# Designing an antibody Fv against actin-depolymerizing factor 7-like

The target is actin-depolymerizing factor 7-like from Nicotiana: MAVHDDCKLKFLELKSKRNYRYIIFKIESQQVVVEKLGGTEESYEDFTNSLPADECRYTVFDFDFITTENCQKSKIFFIAWFPDTSKVRMKMVYASSKDRFKRELDVIQVELQATDPSKMSLEIIESRAL

The starting Fv, numbered sequentially along each chain: VH: QVQLQESGPGLVAPSQSLSITCTVSGFSLSDYIVNWVRQPPGKGLEWLGMILPEGPTGYNSALKSRLSISKDNSKSQVFLKMNSLHTDDTARYYCARLEESAFDYWGQGTTLTVSS VL: DIVLTQSPASLSASVGETVTITCRASGNIHGKGAWYQQKQGKSPQLLVYSTSNLADGVPSRFSGSGSGTQYSLKINSLQPEDFGSYYCQHVYLLTVTFGGGTKLEIK

In silico complex, binder last:
């Protein structure tokens, strides 16, 4: 599975410049490509509403939070969106490419896999950030 | 008409390697996932591994270190290799086509006996 | 990896009876369970896919059901040709698992 150059470029922009809230990646024609760039004004709900109900995606989300010491922190989540309603072959293709794609992005602080929206609820994200 | 047919050596000595070929017809290996399954005499089915049309493979974790699955689309063939054979590897070996989440077509199987 | 526990391991029944075979998974099967029939000396044949869908040519006396971690195969009004072995199966990502099997014998 090939990785389009924009995947790493846009991820580096998210990581170093913080100019995107999230990135949605899709496999097209045996290549991982950037499908959508989320603006910094978008919420977590905006991000989750952007995901297709019955197709797989790889995603990254820059989660901002404030610690009990009143410090601003952020963590970059890699979320594998593998809905139960998606085709078995599609899930297999995404599962088999995931580790190589993560290596292309380099730095992921938290990883999770979601089969439905309840598996990536804001409560889960918050608990994994701490 | 969809068909799968296994061919292999029949008898192999312990510590040697197995090579079994699955020849398919009626469908393309660029469209379908093919799986290998074995059944020791009098025992149940044990999944060995799969190969996707795109090339990636998946393996039974207990056997992964000894297994290799490959294919040649132009010959309509899928290959199973297994190293370091034991007498416990004596079984009937099947190839089967995956349609979505189930095996809709199976070969007749080929018997492997591992004996000194 | 998901483990499938199939029960019973063997079952004796008479022609005309109804039997149920159960498969329990160690994790959620996500609606992707399957059932196979294997007659002695033959390759397995698909009966049920996606937990409840009958494969082509399978008699309506067979039915599959289940959700979450458990799914079942029911055979109504057993016929002589139904005796043999039955296996449940699950596919998740790059892994396939079979249950241990159930041998259905004439009483």
């Amino acid at each position: 599975m090939a990785v389009h150059d924009d995947c790493k470029l846009k991820f580096l922009e998210l990581k170093s410049k913080r100019n995107y809230r999230y990135i949605i990646f899709k496999i097209e024609s045996q290549q991982v490509v950037v499908e959508k760039l989320g603006g910094t004004e978008e919420s977590y709900e905006d991000f989750t509403n952007s995901l297709p109900a019955d197709e797989c995606r790889y995603t990254v989300f820059d989660f901002d939070f404030i610690t009990t010491e009143n410090c601003q922190k952020s963590k970059i989540f890699f979320i594998a969106w593998f809905p139960d309603t998606s085709k078995v072959r599609m899930k297999m293709v995404y599962a088999s490419s995931k580790d190589r794609f993560k290596r292309e992005l380099d730095v992921i602080q938290v990883e999770l896999q979601a089969t439905d929206p309840s598996k990536m609820s804001l409560e889960i994200i918050e608990s994994r950030a701490l | 008409q969809v068909q799968l047919q296994e061919s292999g050596p029949g008898l192999v000595a312990p510590s040697q390697s197995l090579s079994i070929t699955c020849t398919v017809s009626g469908f393309s290996l660029s469209d379908y996932i093919v799986n290998w399954v074995r059944q020791p005499p009098g025992k149940g089915l044990e999944w060995l591994g799969m190969i996707l049309p795109e090339g990636p493979t998946g393996y039974n974790s207990a056997l992964k270190s000894r297994l290799s699955i490959s294919k040649d689309n132009s010959k309509s063939q899928v290959f199973l290799k297994m190293n370091s054979l034991h007498t416990d590897d004596t079984a009937r070996y099947y190839c089967a086509r995956l349609e979505e989440s189930a095996f809709d077509y199976w070969g007749q199987g080929t018997t492997l006996t591992v004996s000194s | 990896d998901i483990v499938l526990t199939q029960s019973p391991a063997s079952l004796s029944a008479s022609v005309g009876e109804t039997v149920t075979i159960t498969c329990r998974a160690s994790g959620n099967i996500h609606g992707k369970g399957a059932w196979y029939q294997q007659k002695q000396g033959k390759s397995p044949q698909l009966l049920v896919y996606s937990t409840s869908n009958l494969a082509d040519g399978v008699p309506s006396r067979f039915s599959g059901s289940g959700s979450g971690t458990q799914y079942s195969l029911k055979i109504n009004s057993l016929q002589p040709e139904d005796f043999g072995s039955y296996y449940c199966q699950h596919v998740y990502l790059l892994t396939v698992t079979f249950g241990g099997g159930t041998k259905l014998e004439i009483k």

All structures and binding outcomes here are computed, and none has been measured.

## The CDR3 loops and their neighbours

Round 1. Heavy-chain I33 grazes target R89 and M92, heavy-chain E100 packs against target V88, and light-chain L93 against target F82, K91 and A95. How does heavy-chain I33Y + E100K with light-chain L93Y compare with the starting design?

Prediction: It probably underperforms by far. No reliable pose emerges, and the changes cannot be judged separately.

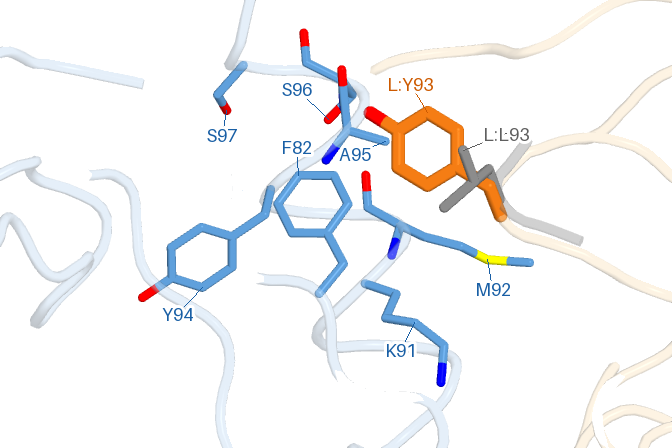
Light-chain L93Y overlaid on the earlier pose near target F82, K91 and A95, with the old side chain gray, the new orange and the target blue. Dashes in these pictures mark polar contacts in a single prediction; the text follows the consensus of the predictions, so the two can differ.

Round 2. Heavy-chain L98 rests on target M92, while heavy-chain I33 brushes target R89 and M92, and heavy-chain S101 target V88. Heavy-chain I33M + L98I + S101N: keep or toss?

Prediction: Toss; expected binding worsens sharply and docking becomes uncertain. Reshaping two neighbours of target M92 may spoil the fit.

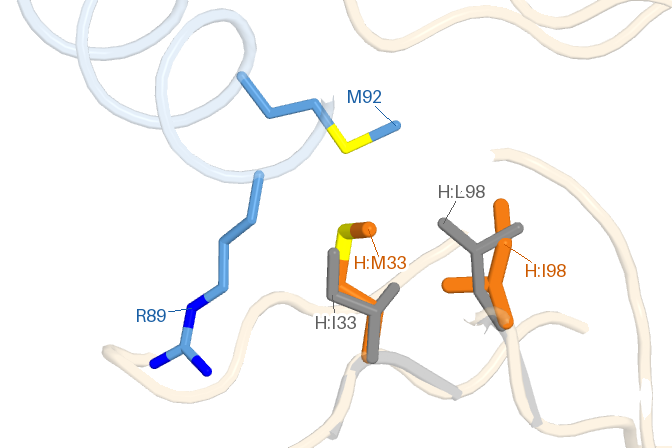
Heavy-chain I33M + L98I overlaid on the earlier pose near target R89 and M92.

Round 3. Light-chain L93 lies against target F82, K91 and A95. Is L93I alone affinity-enhancing, affinity-reducing or neutral?

Prediction: Affinity-reducing in the model, with no dependable pose. Isoleucine is just as hydrophobic but branches nearer the backbone, so shape likely matters here.

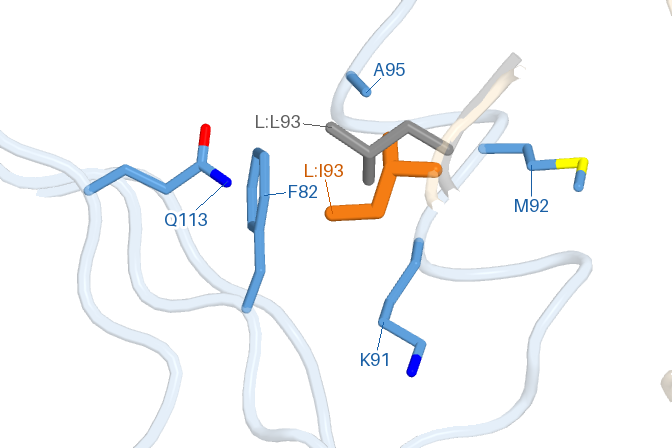
Light-chain L93I near target F82, K91 and A95.

## The CDR1 loops

Round 4. Heavy-chain Y32 grazes target R89, light-chain H30 packs against and hydrogen-bonds to target D84, and light-chain G31 has no steady contact. Is heavy-chain Y32D with light-chain H30K + G31Y worth pursuing?

Prediction: Yes, it should bind better, and it becomes the working design. Light-chain K30 packs against target D84 without the hydrogen bond, the other new residues make no steady contact, and light-chain K32 leaves target V88. Lysine may suit the acidic neighbour, but the contacts do not explain the gain.

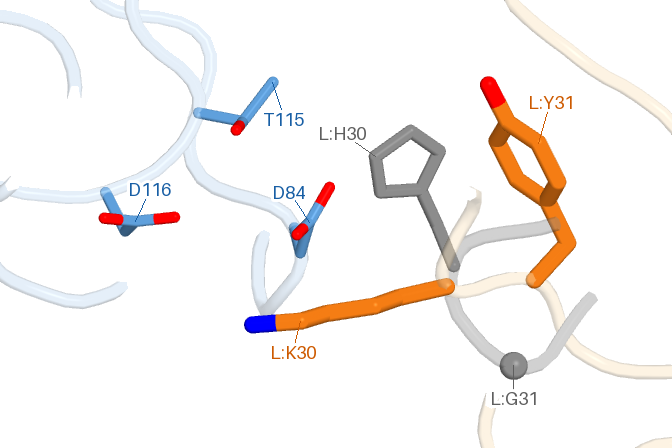
Light-chain H30K + G31Y near target D84, T115 and D116.

## Along the target's V88–S96 helix

Round 5. Heavy-chain P53 touches target R89, heavy-chain L98 target M92, and light-chain L94 target M92 and S96. How does heavy-chain P53N + L98V with light-chain L94F fare against the working design?

Prediction: It probably falls far short, lacking a credible pose. Shrinking one leucine and enlarging another may upset packing around target M92.

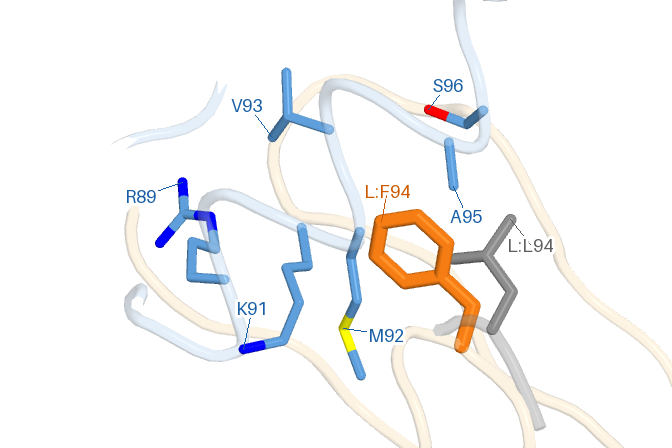
Light-chain L94F overlaid on the earlier pose near target M92 and S96.

Round 6. Heavy-chain E100 leans on target V88. Keep or toss E100Y?

Prediction: Toss; modelled binding drops steeply and no pose is trustworthy. The ring may be too bulky, and glutamate's charge may matter beside basic target K87.

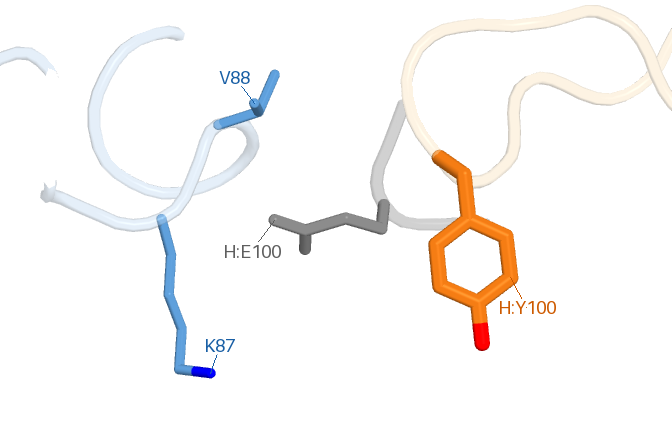
Heavy-chain E100Y near target K87 and V88.

Round 7. Heavy-chain P56 meets target S96, heavy-chain E100 meets target V88, and light-chain Y92 hydrogen-bonds to target Q113. How would you classify heavy-chain P56K + E100D with light-chain Y92H?

Prediction: Strongly affinity-reducing, as computed. With placement uncertain and three contacts altered, no culprit stands out.

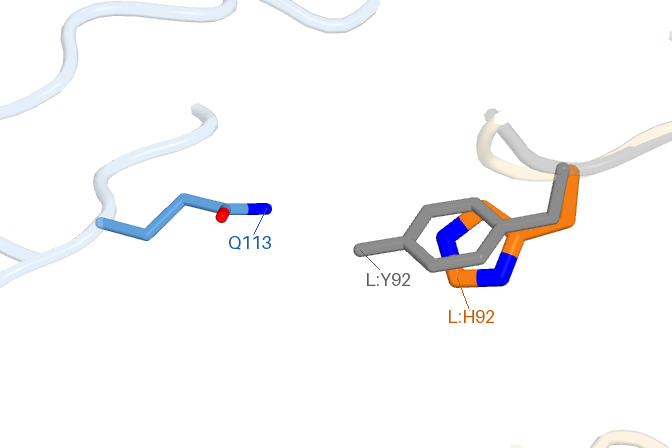
Light-chain Y92H overlaid on the earlier pose near target Q113.

Round 8. Heavy-chain P56 sits against target S96. Is P56T alone worth pursuing?

Prediction: No, it should bind far worse, and it finds no reliable pose. Proline restricts the backbone and may hold CDR-H2 in shape.

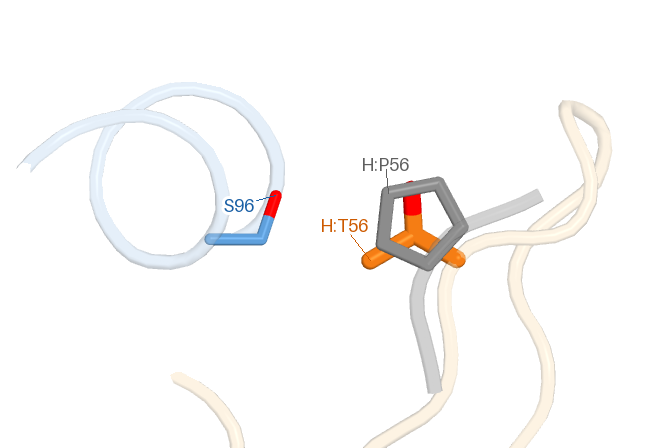
Heavy-chain P56T near target S96.

Round 9. Heavy-chain I33 now packs against target R89, light-chain L93 against target K91 and A95, and light-chain L94 against target M92 and S96. How does heavy-chain I33S with light-chain L93M + L94F compare?

Prediction: It probably underperforms badly, with docking unresolved. L94F recurs from round 5, which makes it suspect without proving it responsible.

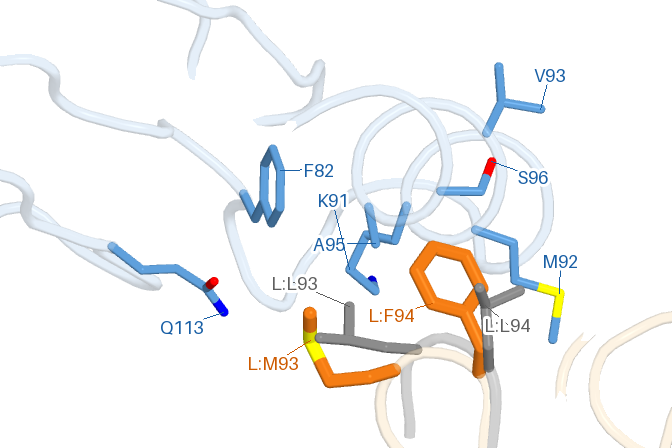
Light-chain L93M + L94F overlaid on the earlier pose near target K91, M92, A95 and S96.

## CDR-H2 and the light-chain loops

Round 10. Heavy-chain E54 forms a salt bridge with target R89, heavy-chain P56 touches target S96, and heavy-chain S101 skims target V88. Heavy-chain E54D + P56L + S101I: keep or toss?

Prediction: Toss; expected binding is far worse, with no convincing pose. Given round 8, losing the proline could be enough.

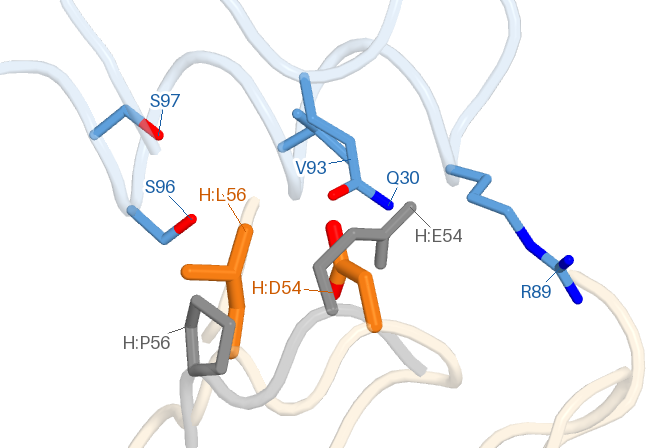
Heavy-chain E54D + P56L near target R89 and S96.

Round 11. Heavy-chain P53 contacts target R89, light-chain K30 contacts target D84, and light-chain Y92 hydrogen-bonds to target Q113. Does heavy-chain P53G with light-chain K30R + Y92K enhance affinity, reduce it or leave it alone?

Prediction: It likely reduces affinity greatly, leaving the pose in doubt. Glycine may loosen CDR-H2, though the light-chain changes could equally be responsible.

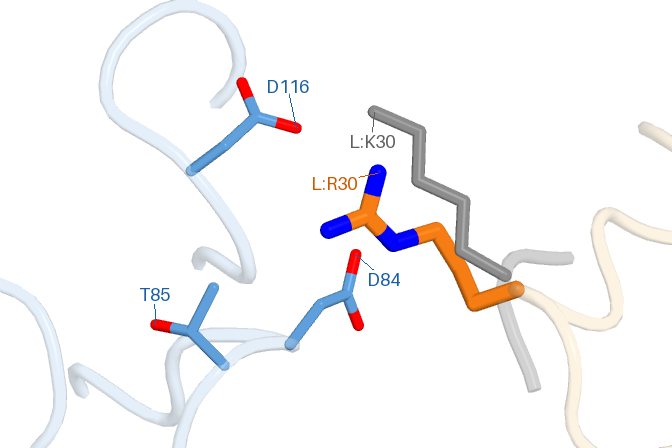
Light-chain K30R near target D84, T85 and D116.

Round 12. Light-chain L93 packs against target K91 and A95. Is L93F worth pursuing?

Prediction: Yes, it should bind better, and it is carried forward. The ring keeps both contacts and reaches target F82, although heavy-chain L98 leaves target M92 and light-chain Y92 loses its bond to target Q113. Phenylalanine probably fills this patch better than leucine or isoleucine. The earlier tyrosine and methionine came with other changes, so their own effects are unknown.

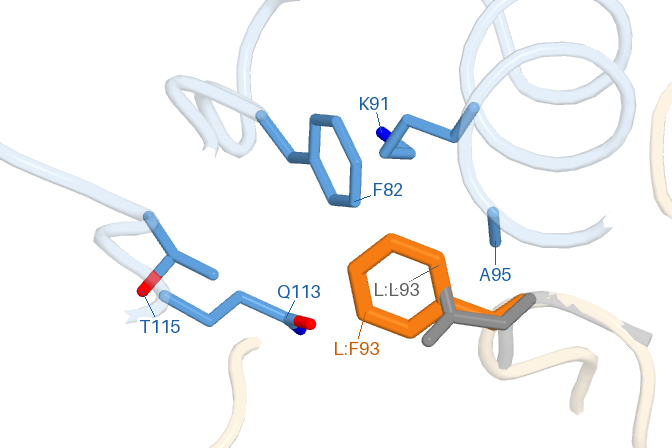
Light-chain L93F near target F82, K91 and A95.

Round 13. Heavy-chain P53 packs against target R89, heavy-chain E54 pairs with its charge, and light-chain K32 has no steady contact. How does heavy-chain P53M + E54F with light-chain K32L compare?

Prediction: It probably outperforms the working design and replaces it. Heavy-chain M53 still touches target R89, heavy-chain F54 covers target Q30 and V93, and heavy-chain L98 regains target M92. Light-chain L32 makes no steady contact. The added packing may outweigh the lost salt bridge, but the credit belongs to the set.

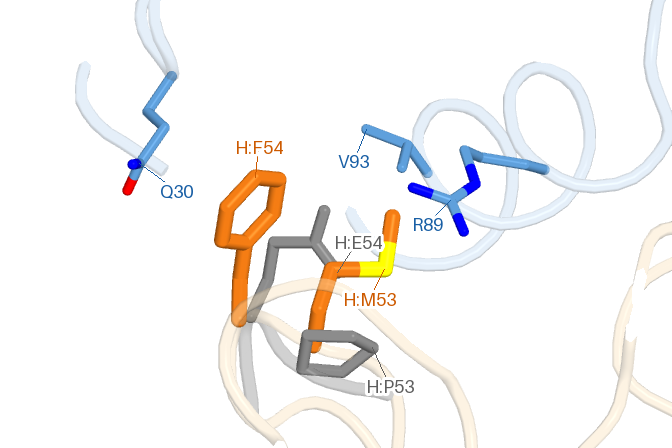
Heavy-chain P53M + E54F near target Q30, R89 and V93.

Round 14. Heavy-chain L52 touches target M92, and light-chain L94 target M92 and S96. Heavy-chain E100 packs against target K87 and V88 and hydrogen-bonds to the latter's backbone. Keep or toss heavy-chain L52M + E100T with light-chain L94W?

Prediction: Toss; modelled binding worsens greatly, with no dependable placement. Tryptophan may crowd target M92, and threonine may not replace glutamate's contacts.

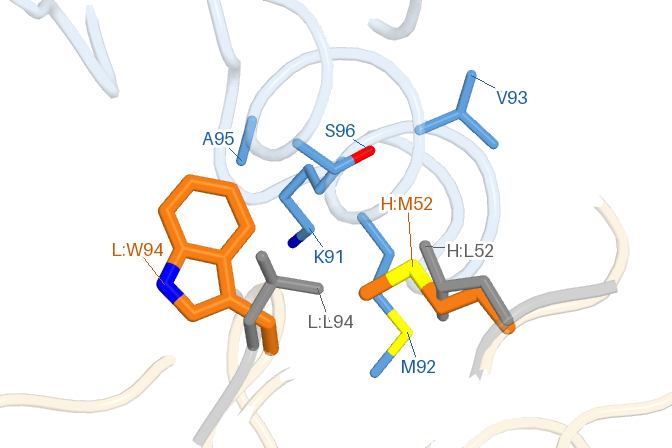
Light-chain L94W and heavy-chain L52M overlaid on the earlier pose near target M92 and S96.

## Within CDR-H3

Round 15. Heavy-chain S101 only brushes target V88. Is S101T affinity-enhancing, affinity-reducing or neutral?

Prediction: About neutral in the model, so serine stays. Threonine makes the same glancing contact, and its extra methyl apparently adds little.

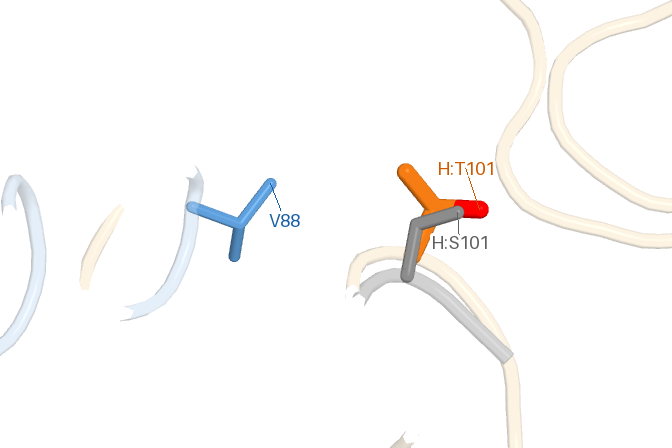
Heavy-chain S101T near target V88.

Round 16. Heavy-chain E99 has no steady target contact. Is E99G worth pursuing?

Prediction: Yes, it should bind better, and it joins the working design. Glycine only grazes target R89, but other contacts shift. Heavy-chain S30 and D31 gain hydrogen bonds to target Q30, and heavy-chain I33 meets target M92. Heavy-chain M53 leaves target R89, while heavy-chain E100 trades its earlier hold on target V88 for backbone-to-backbone bonds. Glycine's small size and flexibility may let the loops settle differently.

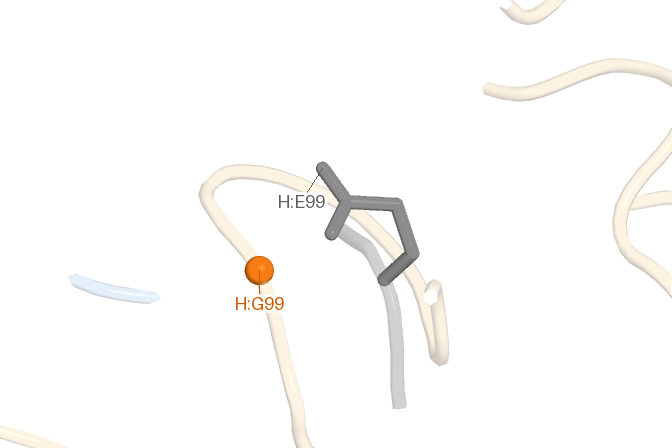
Heavy-chain E99G, with no target residue close enough to be drawn.

Round 17. The backbone of heavy-chain E100 hydrogen-bonds to that of target V88 and R89. How does E100W compare?

Prediction: It probably underperforms by a wide margin. Tryptophan packs against target K87, but those backbone bonds disappear, as do the bonds from heavy-chain S30 and D31 to target Q30. Heavy-chain L52 leaves target S96, while heavy-chain I33 gains target R89 and heavy-chain F54 target V93. As with tyrosine, the ring may displace the loop.

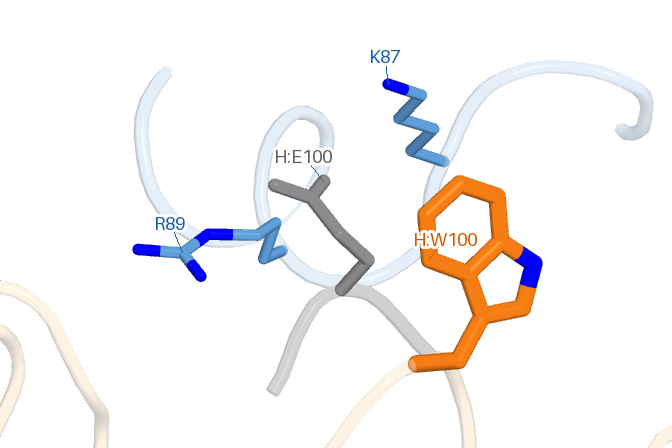
Heavy-chain E100W near target K87 and R89.

## The interface as a whole

The best design carries heavy-chain Y32D + P53M + E54F + E99G and light-chain H30K + G31Y + K32L + L93F. It has a confident modelled interface and is predicted to bind far better than the start.

Its sequence: VH: QVQLQESGPGLVAPSQSLSITCTVSGFSLSDDIVNWVRQPPGKGLEWLGMILMFGPTGYNSALKSRLSISKDNSKSQVFLKMNSLHTDDTARYYCARLGESAFDYWGQGTTLTVSS VL: DIVLTQSPASLSASVGETVTITCRASGNIKYLGAWYQQKQGKSPQLLVYSTSNLADGVPSRFSGSGSGTQYSLKINSLQPEDFGSYYCQHVYFLTVTFGGGTKLEIK

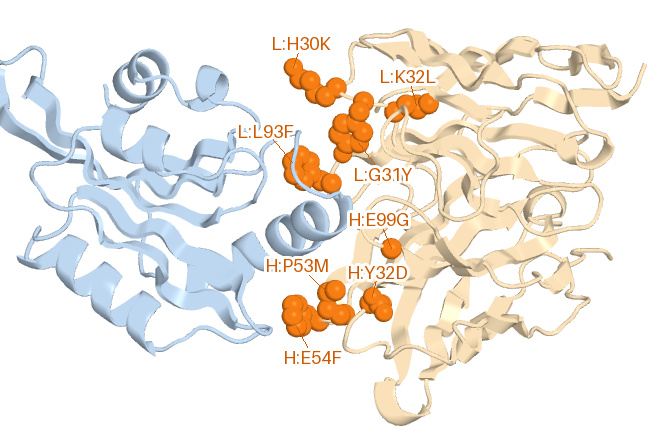
The final complex, with the target pale blue, the binder pale orange and side chains differing from the start as orange spheres.

The predictions favor a hydrophobic cradle for target M92, built from heavy-chain I33, M50, L52 and L98 and light-chain L94. They favor phenylalanine at light-chain 93, against target F82, K91 and A95, and proline at heavy-chain 56, against target S96. Nonpolar heavy-chain M53 and F54, introduced together, cover target V93 and target M1 and Q30, respectively.

Polar contacts surround this core. Heavy-chain S30 and D31 bond to target Q30, and heavy-chain E100, beside a glycine, bonds to the backbone of target V88 and R89. Light-chain K30 meets target D84, while light-chain Y31 now packs against target V88 and bonds to target K91. The original salt bridge to target R89 and the bond to target Q113 appear dispensable.

The predictions argue against aromatics at heavy-chain 100, threonine at heavy-chain 56 and isoleucine at light-chain 93. Reshaping the cradle, including with aromatics at light-chain 94, also looks risky, though that evidence comes only from combined changes.